# A minibinder for a PPC domain protein

The surface this binder covers is made mostly of β-strands, bordered by loops and part of a helix, and it mixes aromatic, aliphatic and charged side chains. It belongs to a PPC domain-containing DNA-binding protein from Galactobacillus timonensis. All structures and binding outcomes here are computed, and none comes from an assay.

Target sequence: MIYRTMGDTVVVRLQPGEEILDSIKAIAAKEHITAGYINGLGASDDFDVCVYDLKEKKYFPVHVGVQSEITSLFGIVSTKDGSPFLHVHMQAMTRDGTAAGGHLQRCVINATAEIVIHVLPGEIGRMVDPATGLTVVDL

Starting binder: GFEEFFERKVREFGAEFERQMEWQAFADLSDEAEREMKEEVVAQRILSQYKKEAGKEVSLAELLRMAKEYFDENQ

Predicted structure:
């Protein structure tokens, strides 16, 4: 990936074969980003999203293996146990107009992705909410 | 054949899933729930890739069964 800092913003371009979450995690670790938010767009033919069921306490994953336009990519950069922790949702559209989206598990870029990381001052930690079992922001 | 393709892909995708989960634990999953998620992800990826590479259909239910058997036998 190629990126540069512009004030309190990091502008990122991902290349074919690069995975979104691994790439953002690497940038957050290298640049010491401990609080921020992400938005972006791109294209992929290889991604996984999921939806959590609070009652059954499990995920329902969906894989998409066809060319898709990433129309929404949004998330929070935080920390957990001294390492970057990403919470990202994504939505993409296929050529046939079918949409798939959810909690982003994995997305491999096959054309380009253009992502902006907005750096906030300080640190946002994570905690497990005992009411839901989810790893929420610790504010 | 298909069995060789499956064995190569289930190993590749299973390892990739586990690497991703090492640092991304948003929900506190039981071992059973995490294992079911791995089986579903891997099976869906294999279904998609086999259709793309070979132009053939295979049952998702069969792929789920095969993934479960593979992971049971290989830890």
């Amino acid at each position: 990936m190629i990126y540069r800092t512009m004030g309190d913003t990091v502008v990122v371009r991902l290349q074919p074969g690069e995975e979104i979450l691994d790439s953002i995690k690497a940038i957050a670790a290298k640049e010491h980003i401990t609080a921020g938010y992400i938005n972006g767009l791109g294209a992929s033919d290889d991604f996984d999203v999921c939806v959590y069921d609070l009652k059954e306490k499990k995920y329902f994953p969906v894989h998409v293996g066809v060319q898709s336009e990433i129309t929404s990519l949004f998330g929070i950069v935080s920390t957990k146990d001294g390492s970057p922790f990403l919470h990202v949702h994504m939505q993409a559209m296929t050529r046939d107009g079918t949409a798939a989206g959810g909690h982003l598990q994995r997305c491999v870029i096959n054309a380009t992705a253009e992502i902006v990381i907005h750096v906030l001052p300080g640190e946002i930690g994570r905690m497990v909410d005992p009411a839901t079992g989810l790893t929420v922001v610790d504010l | 054949g298909f069995e060789e393709f499956f064995e190569r892909k289930v190993r590749e995708f299973g390892a990739e899933f586990e690497r991703q989960m090492e640092w991304q634990a948003f929900a506190d999953l039981s071992d059973e729930a995490e294992r079911e998620m791995k089986e579903e992800v891997v099976a869906q990826r294999i279904l998609s890739q086999y259709k793309k590479e070979a132009g053939k259909e295979v049952s998702l239910a069969e792929l789920l069964r095969m993934a479960k058997e593979y992971f049971d036998e290989n830890q």

The 75-residue binder meets the target through two helices and the loop between them. Each trial makes one swap in the working design, the best version so far.

## Trial 1: A27N

How does A27N, in the binder's loop, compare with the working design?

Prediction: It probably matches it. Ala27 rests against target Tyr52 and Tyr59. Asn27 keeps Tyr52, reaches target Leu134, and hydrogen-bonds to Tyr59 and the backbone of target Thr135. Binder Asp28, however, loses its backbone hydrogen bond with target Gly133, which may cancel the gains. Ala27 stays.

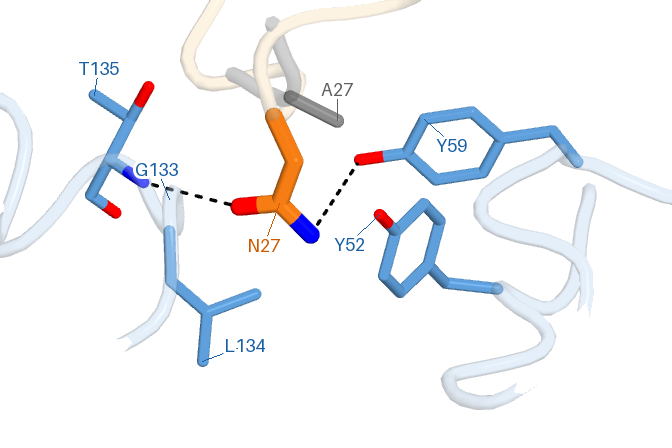
A27N, with the old side chain gray, the new one orange, and target residues, including Tyr52, Tyr59 and Thr135, blue. Dashes in these pictures mark polar contacts in a single prediction; some don't hold up in repeat predictions, and the text doesn't count them.

## Trial 2: K52Q

Does K52Q, in helix 2, improve, impair or maintain binding?

Prediction: It likely maintains binding. Gln52 preserves the hydrogen bond to the backbone of target Gly65 but gives up lysine's packing there and its salt bridge with target Asp45. That charge pair seems to contribute little. Lys52 stays.

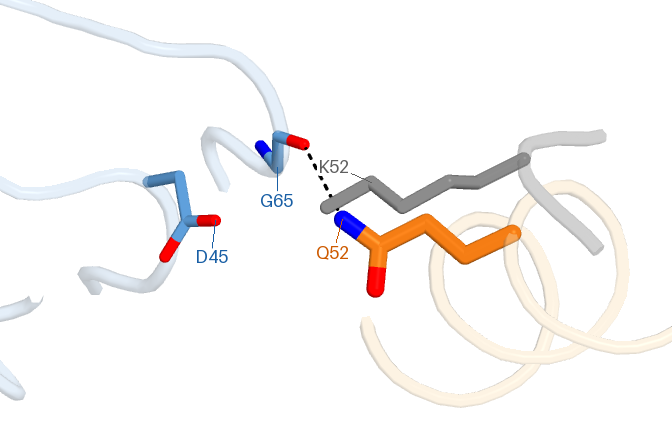
K52Q beside target Asp45 and Gly65.

## Trial 3: F26I

Is the loop swap F26I affinity-enhancing, affinity-reducing or neutral?

Prediction: Affinity-reducing. Phe26 nestles among target Phe85, His87, His103, Leu134 and Thr135. Ile27's neighbor-free backbone is not at issue, since Ile26 retains the backbone hydrogen bonds to Thr135 and loses only the packing against it. A flat ring probably fills this aromatic-rich site better than a smaller, branched side chain. Phe26 stays.

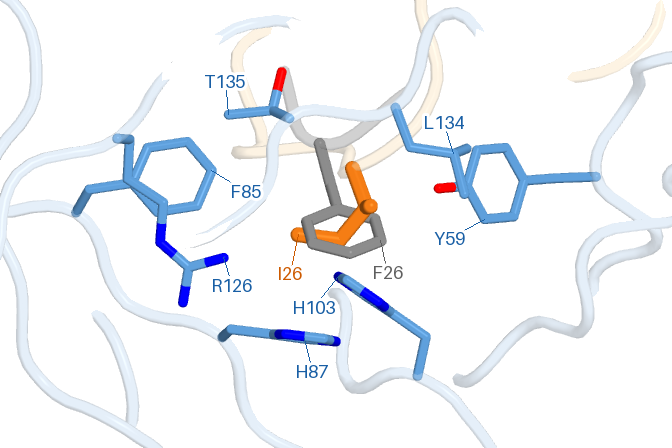
F26I among target Phe85, His87, His103 and Thr135.

## Trial 4: S48V

Could S48V, in helix 2, cost the binder some of its grip?

Prediction: No, the modelled grip stays about as before. Ser48 only grazes target His63 and Gly65. Val48 settles against His63, but this small nonpolar contact apparently adds little. The swap is not kept.

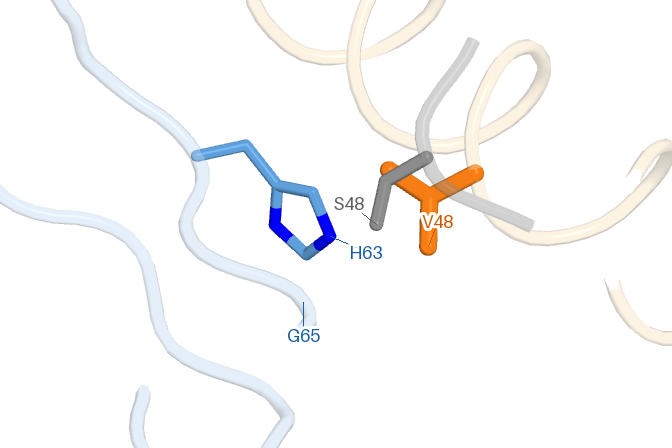
S48V near target His63 and Gly65.

## Trial 5: R45A

How does R45A, in helix 2, fare against the working design?

Prediction: It probably underperforms by a wide margin. Arg45 lies against target Asp48, His63 and Arg106, forming a salt bridge with Asp48. The alanine variant cannot be placed reliably on the target, so its contacts are unknown. Removing so much side chain plausibly strips away needed packing. Arg45 stays.

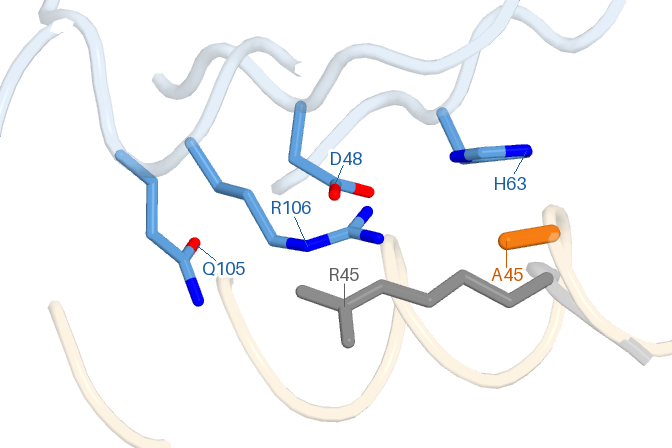
R45A laid onto the working design's pose, with target Asp48, His63 and Arg106.

## Trial 6: K52H

Does K52H, in helix 2, strengthen, weaken or maintain binding?

Prediction: It likely maintains binding. His52 loses lysine's contacts with target Asp45 and Gly65 and finds no lasting replacement, while binder Ala27 picks up target Leu134. Position 52 appears dispensable to the interface, and the working design is unchanged.

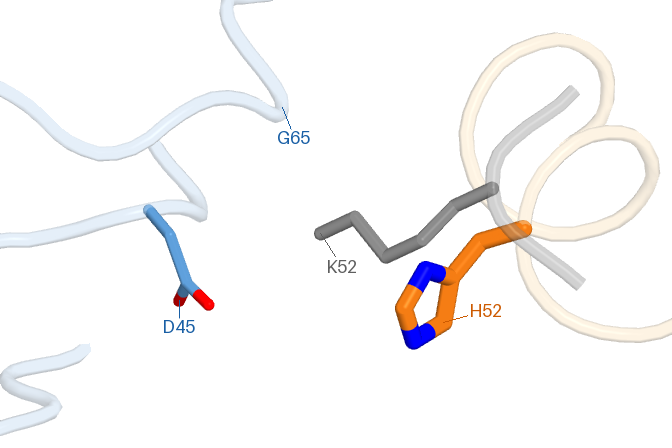
K52H with target Asp45 and Gly65.

## Trial 7: R45Y

Is R45Y, in helix 2, affinity-enhancing, affinity-reducing or neutral?

Prediction: Neutral. Tyr45 keeps only the packing against target His63, and binder Phe13 now meets target Arg106. The salt bridge with target Asp48 disappears, but so does the positive charge beside Arg106. These changes may balance, with the ring standing in for arginine's flat guanidinium group. Arg45 stays.

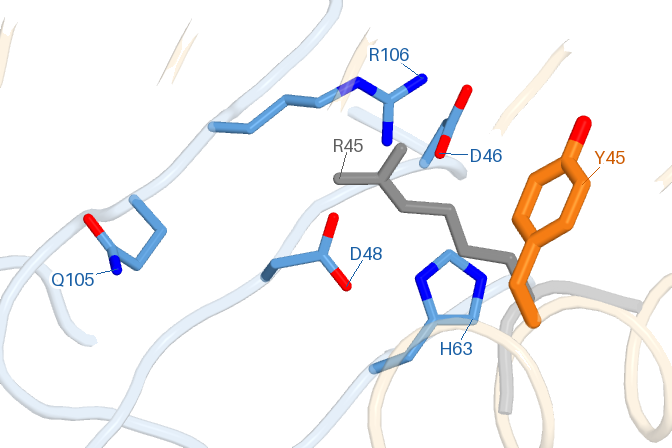
R45Y beside target Asp48, His63 and Arg106.

## Trial 8: A33Y

Could A33Y, in helix 2, loosen the binder's grip?

Prediction: Yes, the modelled grip loosens greatly. Ala33 just brushes target Lys57 and Lys58. The tyrosine variant has no dependable bound arrangement, so contacts cannot explain the loss, though there may be too little room for a ring. Ala33 stays.

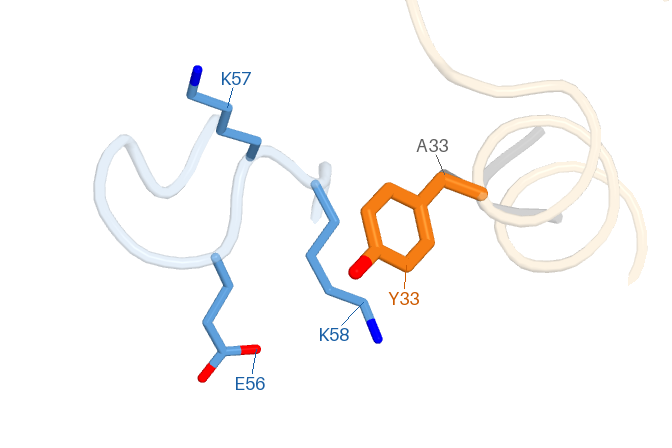
A33Y near target Glu56, Lys57 and Lys58.

## Trial 9: F26T

How does the loop swap F26T compare with the working design?

Prediction: It probably underperforms. Thr26 gains a hydrogen bond to target Tyr59 and keeps a backbone bond with target Thr135, but of phenylalanine's packing partners only His87 remains. Target His63 also trades contact with binder Arg45 for binder Ser48. The new polar bond seems a poor substitute for a buried ring, and Phe26 stays.

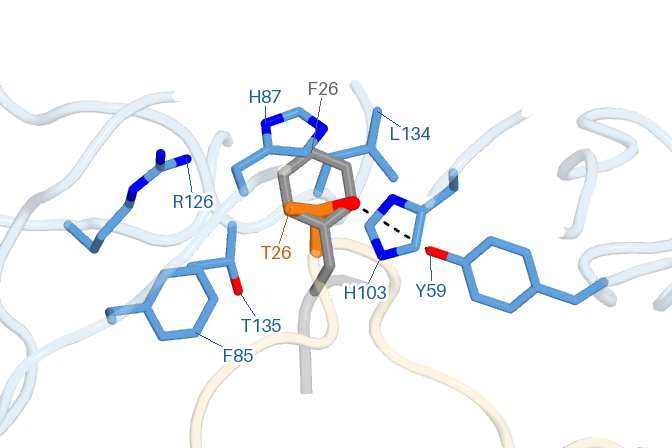
F26T among target Tyr59, His87 and Thr135.

## Trial 10: M37F

Does M37F, in helix 2, improve, impair or maintain binding?

Prediction: It likely improves binding. Met37 sits against target Cys50 and Tyr59. Phe37 holds both and extends to target Pro61, while binder Val41 gains contact with target Gln105. A broad, rigid ring probably covers this largely nonpolar patch better than flexible methionine. M37F joins the working design.

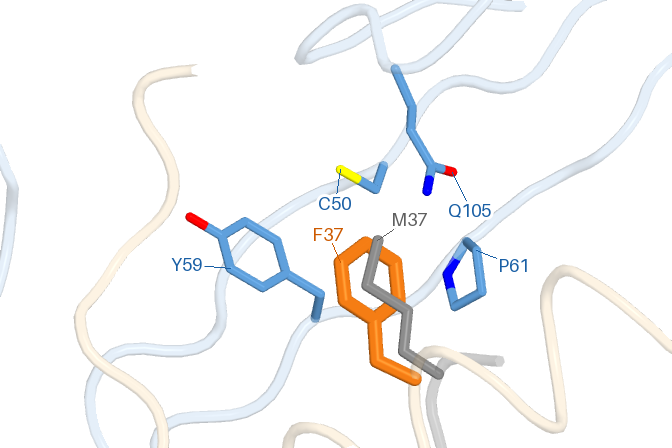
M37F with target Cys50, Tyr59, Pro61 and Gln105.

## Trial 11: E40W

Is E40W, in helix 2, affinity-enhancing, affinity-reducing or neutral?

Prediction: Affinity-reducing. Glu40 and Trp40 both lean on target Pro61, and binder Phe37 even gains contact with target Gln105. The contacts leave the decline unexplained, although tryptophan's extra bulk finds no new partner. Glu40 stays.

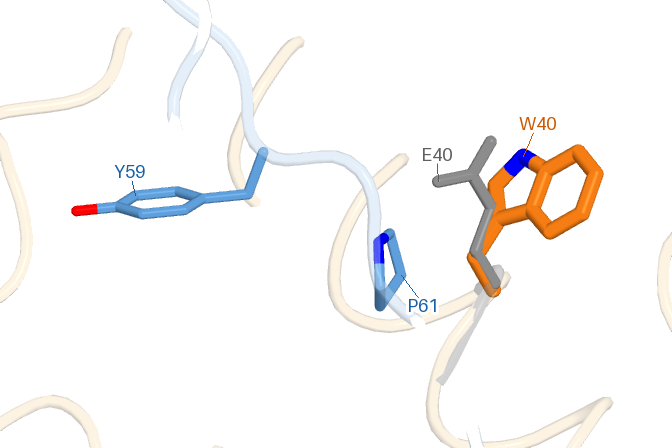
E40W beside target Tyr59 and Pro61.

## Trial 12: A33Y

With binder Phe37 now in place, could A33Y cost some grip?

Prediction: Yes, the modelled grip again loosens greatly. Where Ala33 skims target Lys57 and Lys58, Tyr33 skims target Glu56 and Lys57. Such faint contacts do not account for the drop, but the same result in two backgrounds suggests that bulk is unwelcome here. Ala33 stays.

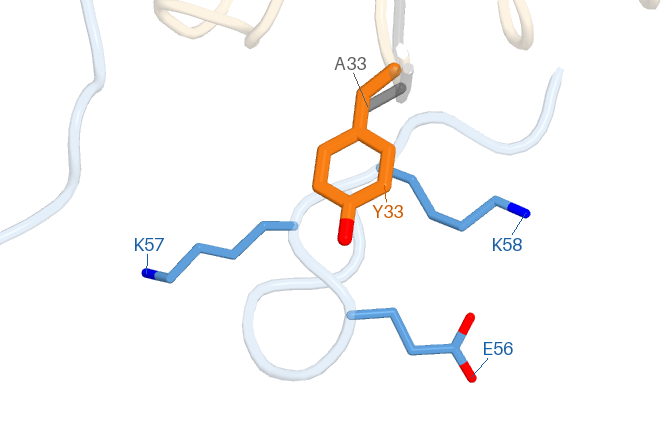
A33Y with target Glu56, Lys57 and Lys58.

## Trial 13: R45K

How does R45K, in helix 2, fare against the working design?

Prediction: It probably falls far short. Lys45 keeps the salt bridge with target Asp48 and the contact with target His63. It no longer packs against target Arg106, yet remains near that like charge. Binder Phe17 and Val41 also lose touch with target Gln105. Since tyrosine is tolerated earlier while alanine and lysine fare badly, a large, flat group seems to matter more than charge. Arg45 stays.

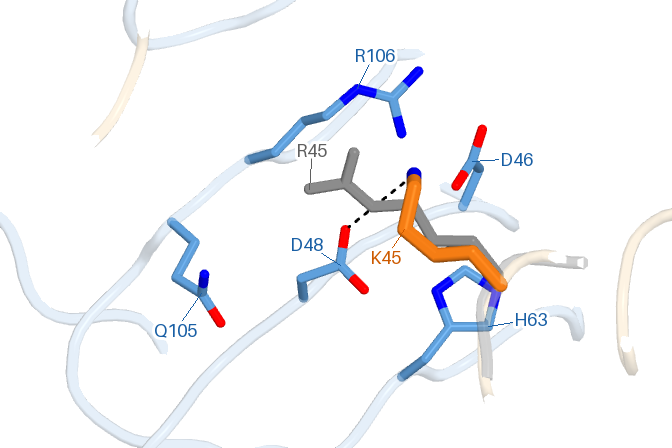
R45K near target Asp48, His63, Gln105 and Arg106.

## Trial 14: V41Y

Does V41Y, in helix 2, strengthen, weaken or maintain binding?

Prediction: It likely strengthens binding. Val41 touches target Pro61 and Gln105, whereas Tyr41 leaves Pro61 and spans target Asp48 and Gln105. Binder Gln20 and Phe37 also close in on Gln105, with Gln20 adding a hydrogen bond. This fuller enclosure may outweigh binder Phe17 losing Gln105 and binder Trp23 losing target Asp22. V41Y joins the working design.

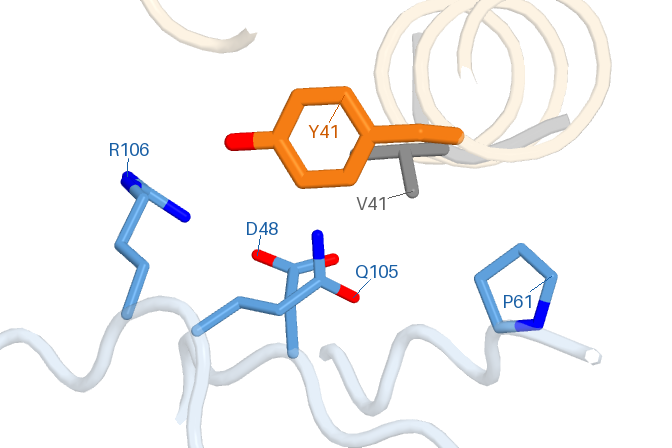
V41Y with target Asp48, Pro61 and Gln105.

## Trial 15: F26V

Is the loop swap F26V affinity-enhancing, affinity-reducing or neutral?

Prediction: Strongly affinity-reducing. In the current working design, Phe26 lies against target Tyr59, His103 and Gln105. Val26 keeps His103 and shifts to target Phe85, His87 and Leu134. Nearby contacts rearrange, and binder Gln20 stops packing against Gln105. Valine is probably too short to bridge the surfaces that the ring joins. Phe26 stays.

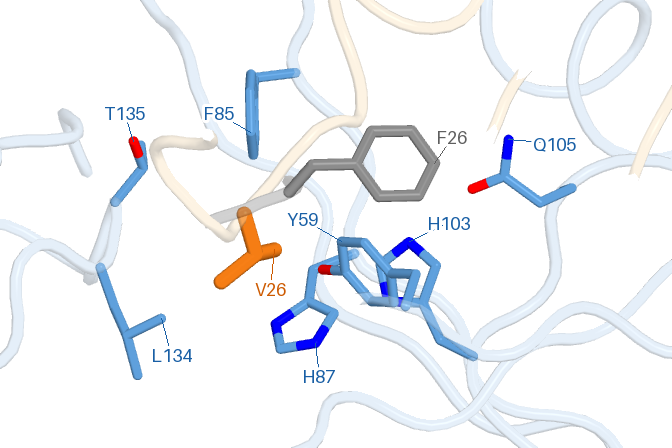
F26V among target Tyr59, Phe85, His103 and Gln105.

## Trial 16: E40S

Could E40S, in helix 2, loosen the binder's grip?

Prediction: No, the modelled grip is much the same. Ser40 touches target Pro61 as Glu40 does, suggesting that neither glutamate's length nor its charge is needed. The swap is not kept.

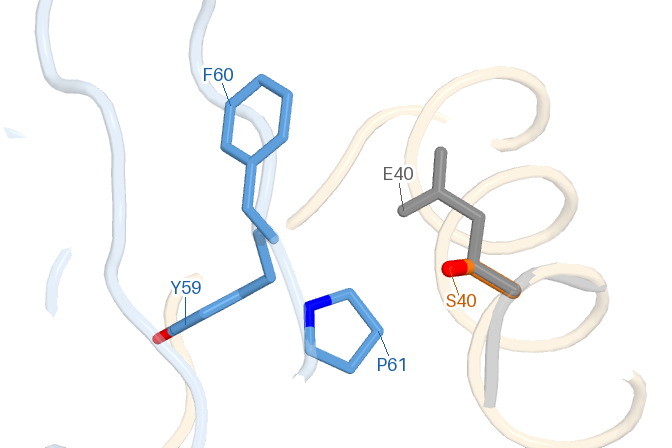
E40S beside target Tyr59, Phe60 and Pro61.

## The resulting design

The best design carries M37F and V41Y. It is predicted to bind far better than the starting binder, and its interface is modelled with confidence.

Final binder: GFEEFFERKVREFGAEFERQMEWQAFADLSDEAEREFKEEYVAQRILSQYKKEAGKEVSLAELLRMAKEYFDENQ

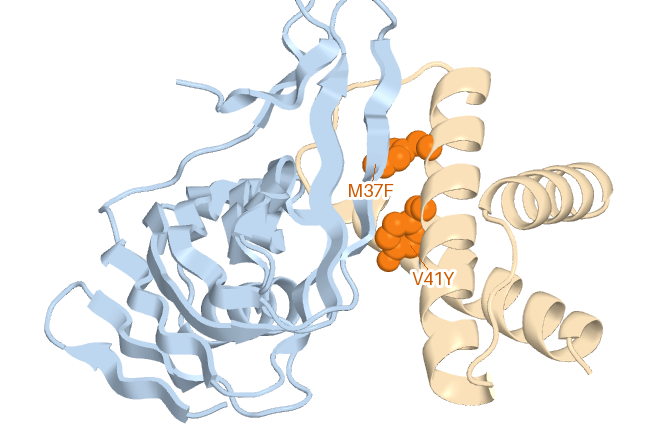
The whole complex, with the target pale blue, the binder pale orange, and the side chains changed by M37F and V41Y as orange spheres.

## What this target wants

The predictions favor broad, flat side chains at four binder positions. Phenylalanine at 26 is preferred to isoleucine, threonine or valine beside target Tyr59 and His103. Phenylalanine at 37 covers target Cys50, Tyr59 and Pro61, and tyrosine at 41 reaches target Asp48. In the final model, all three rings touch target Gln105. Position 45 suits arginine against target His63 and Arg106, with tyrosine a comparable option in the starting design.

Binder Trp23 also packs against target Leu21, Lys25 and Leu86, and binder Gln44 hydrogen-bonds to the target backbone, but no trial tests their importance. Positions 27, 48 and 52 accept the swaps tried without clear benefit, as position 40 accepts serine.

The predictions argue against small branched residues at 26, tyrosine at 33, tryptophan at 40, and alanine or lysine at 45. Aromatic bulk is favored where it extends packing across the target's strands, and preserving a salt bridge is not enough to make a swap safe.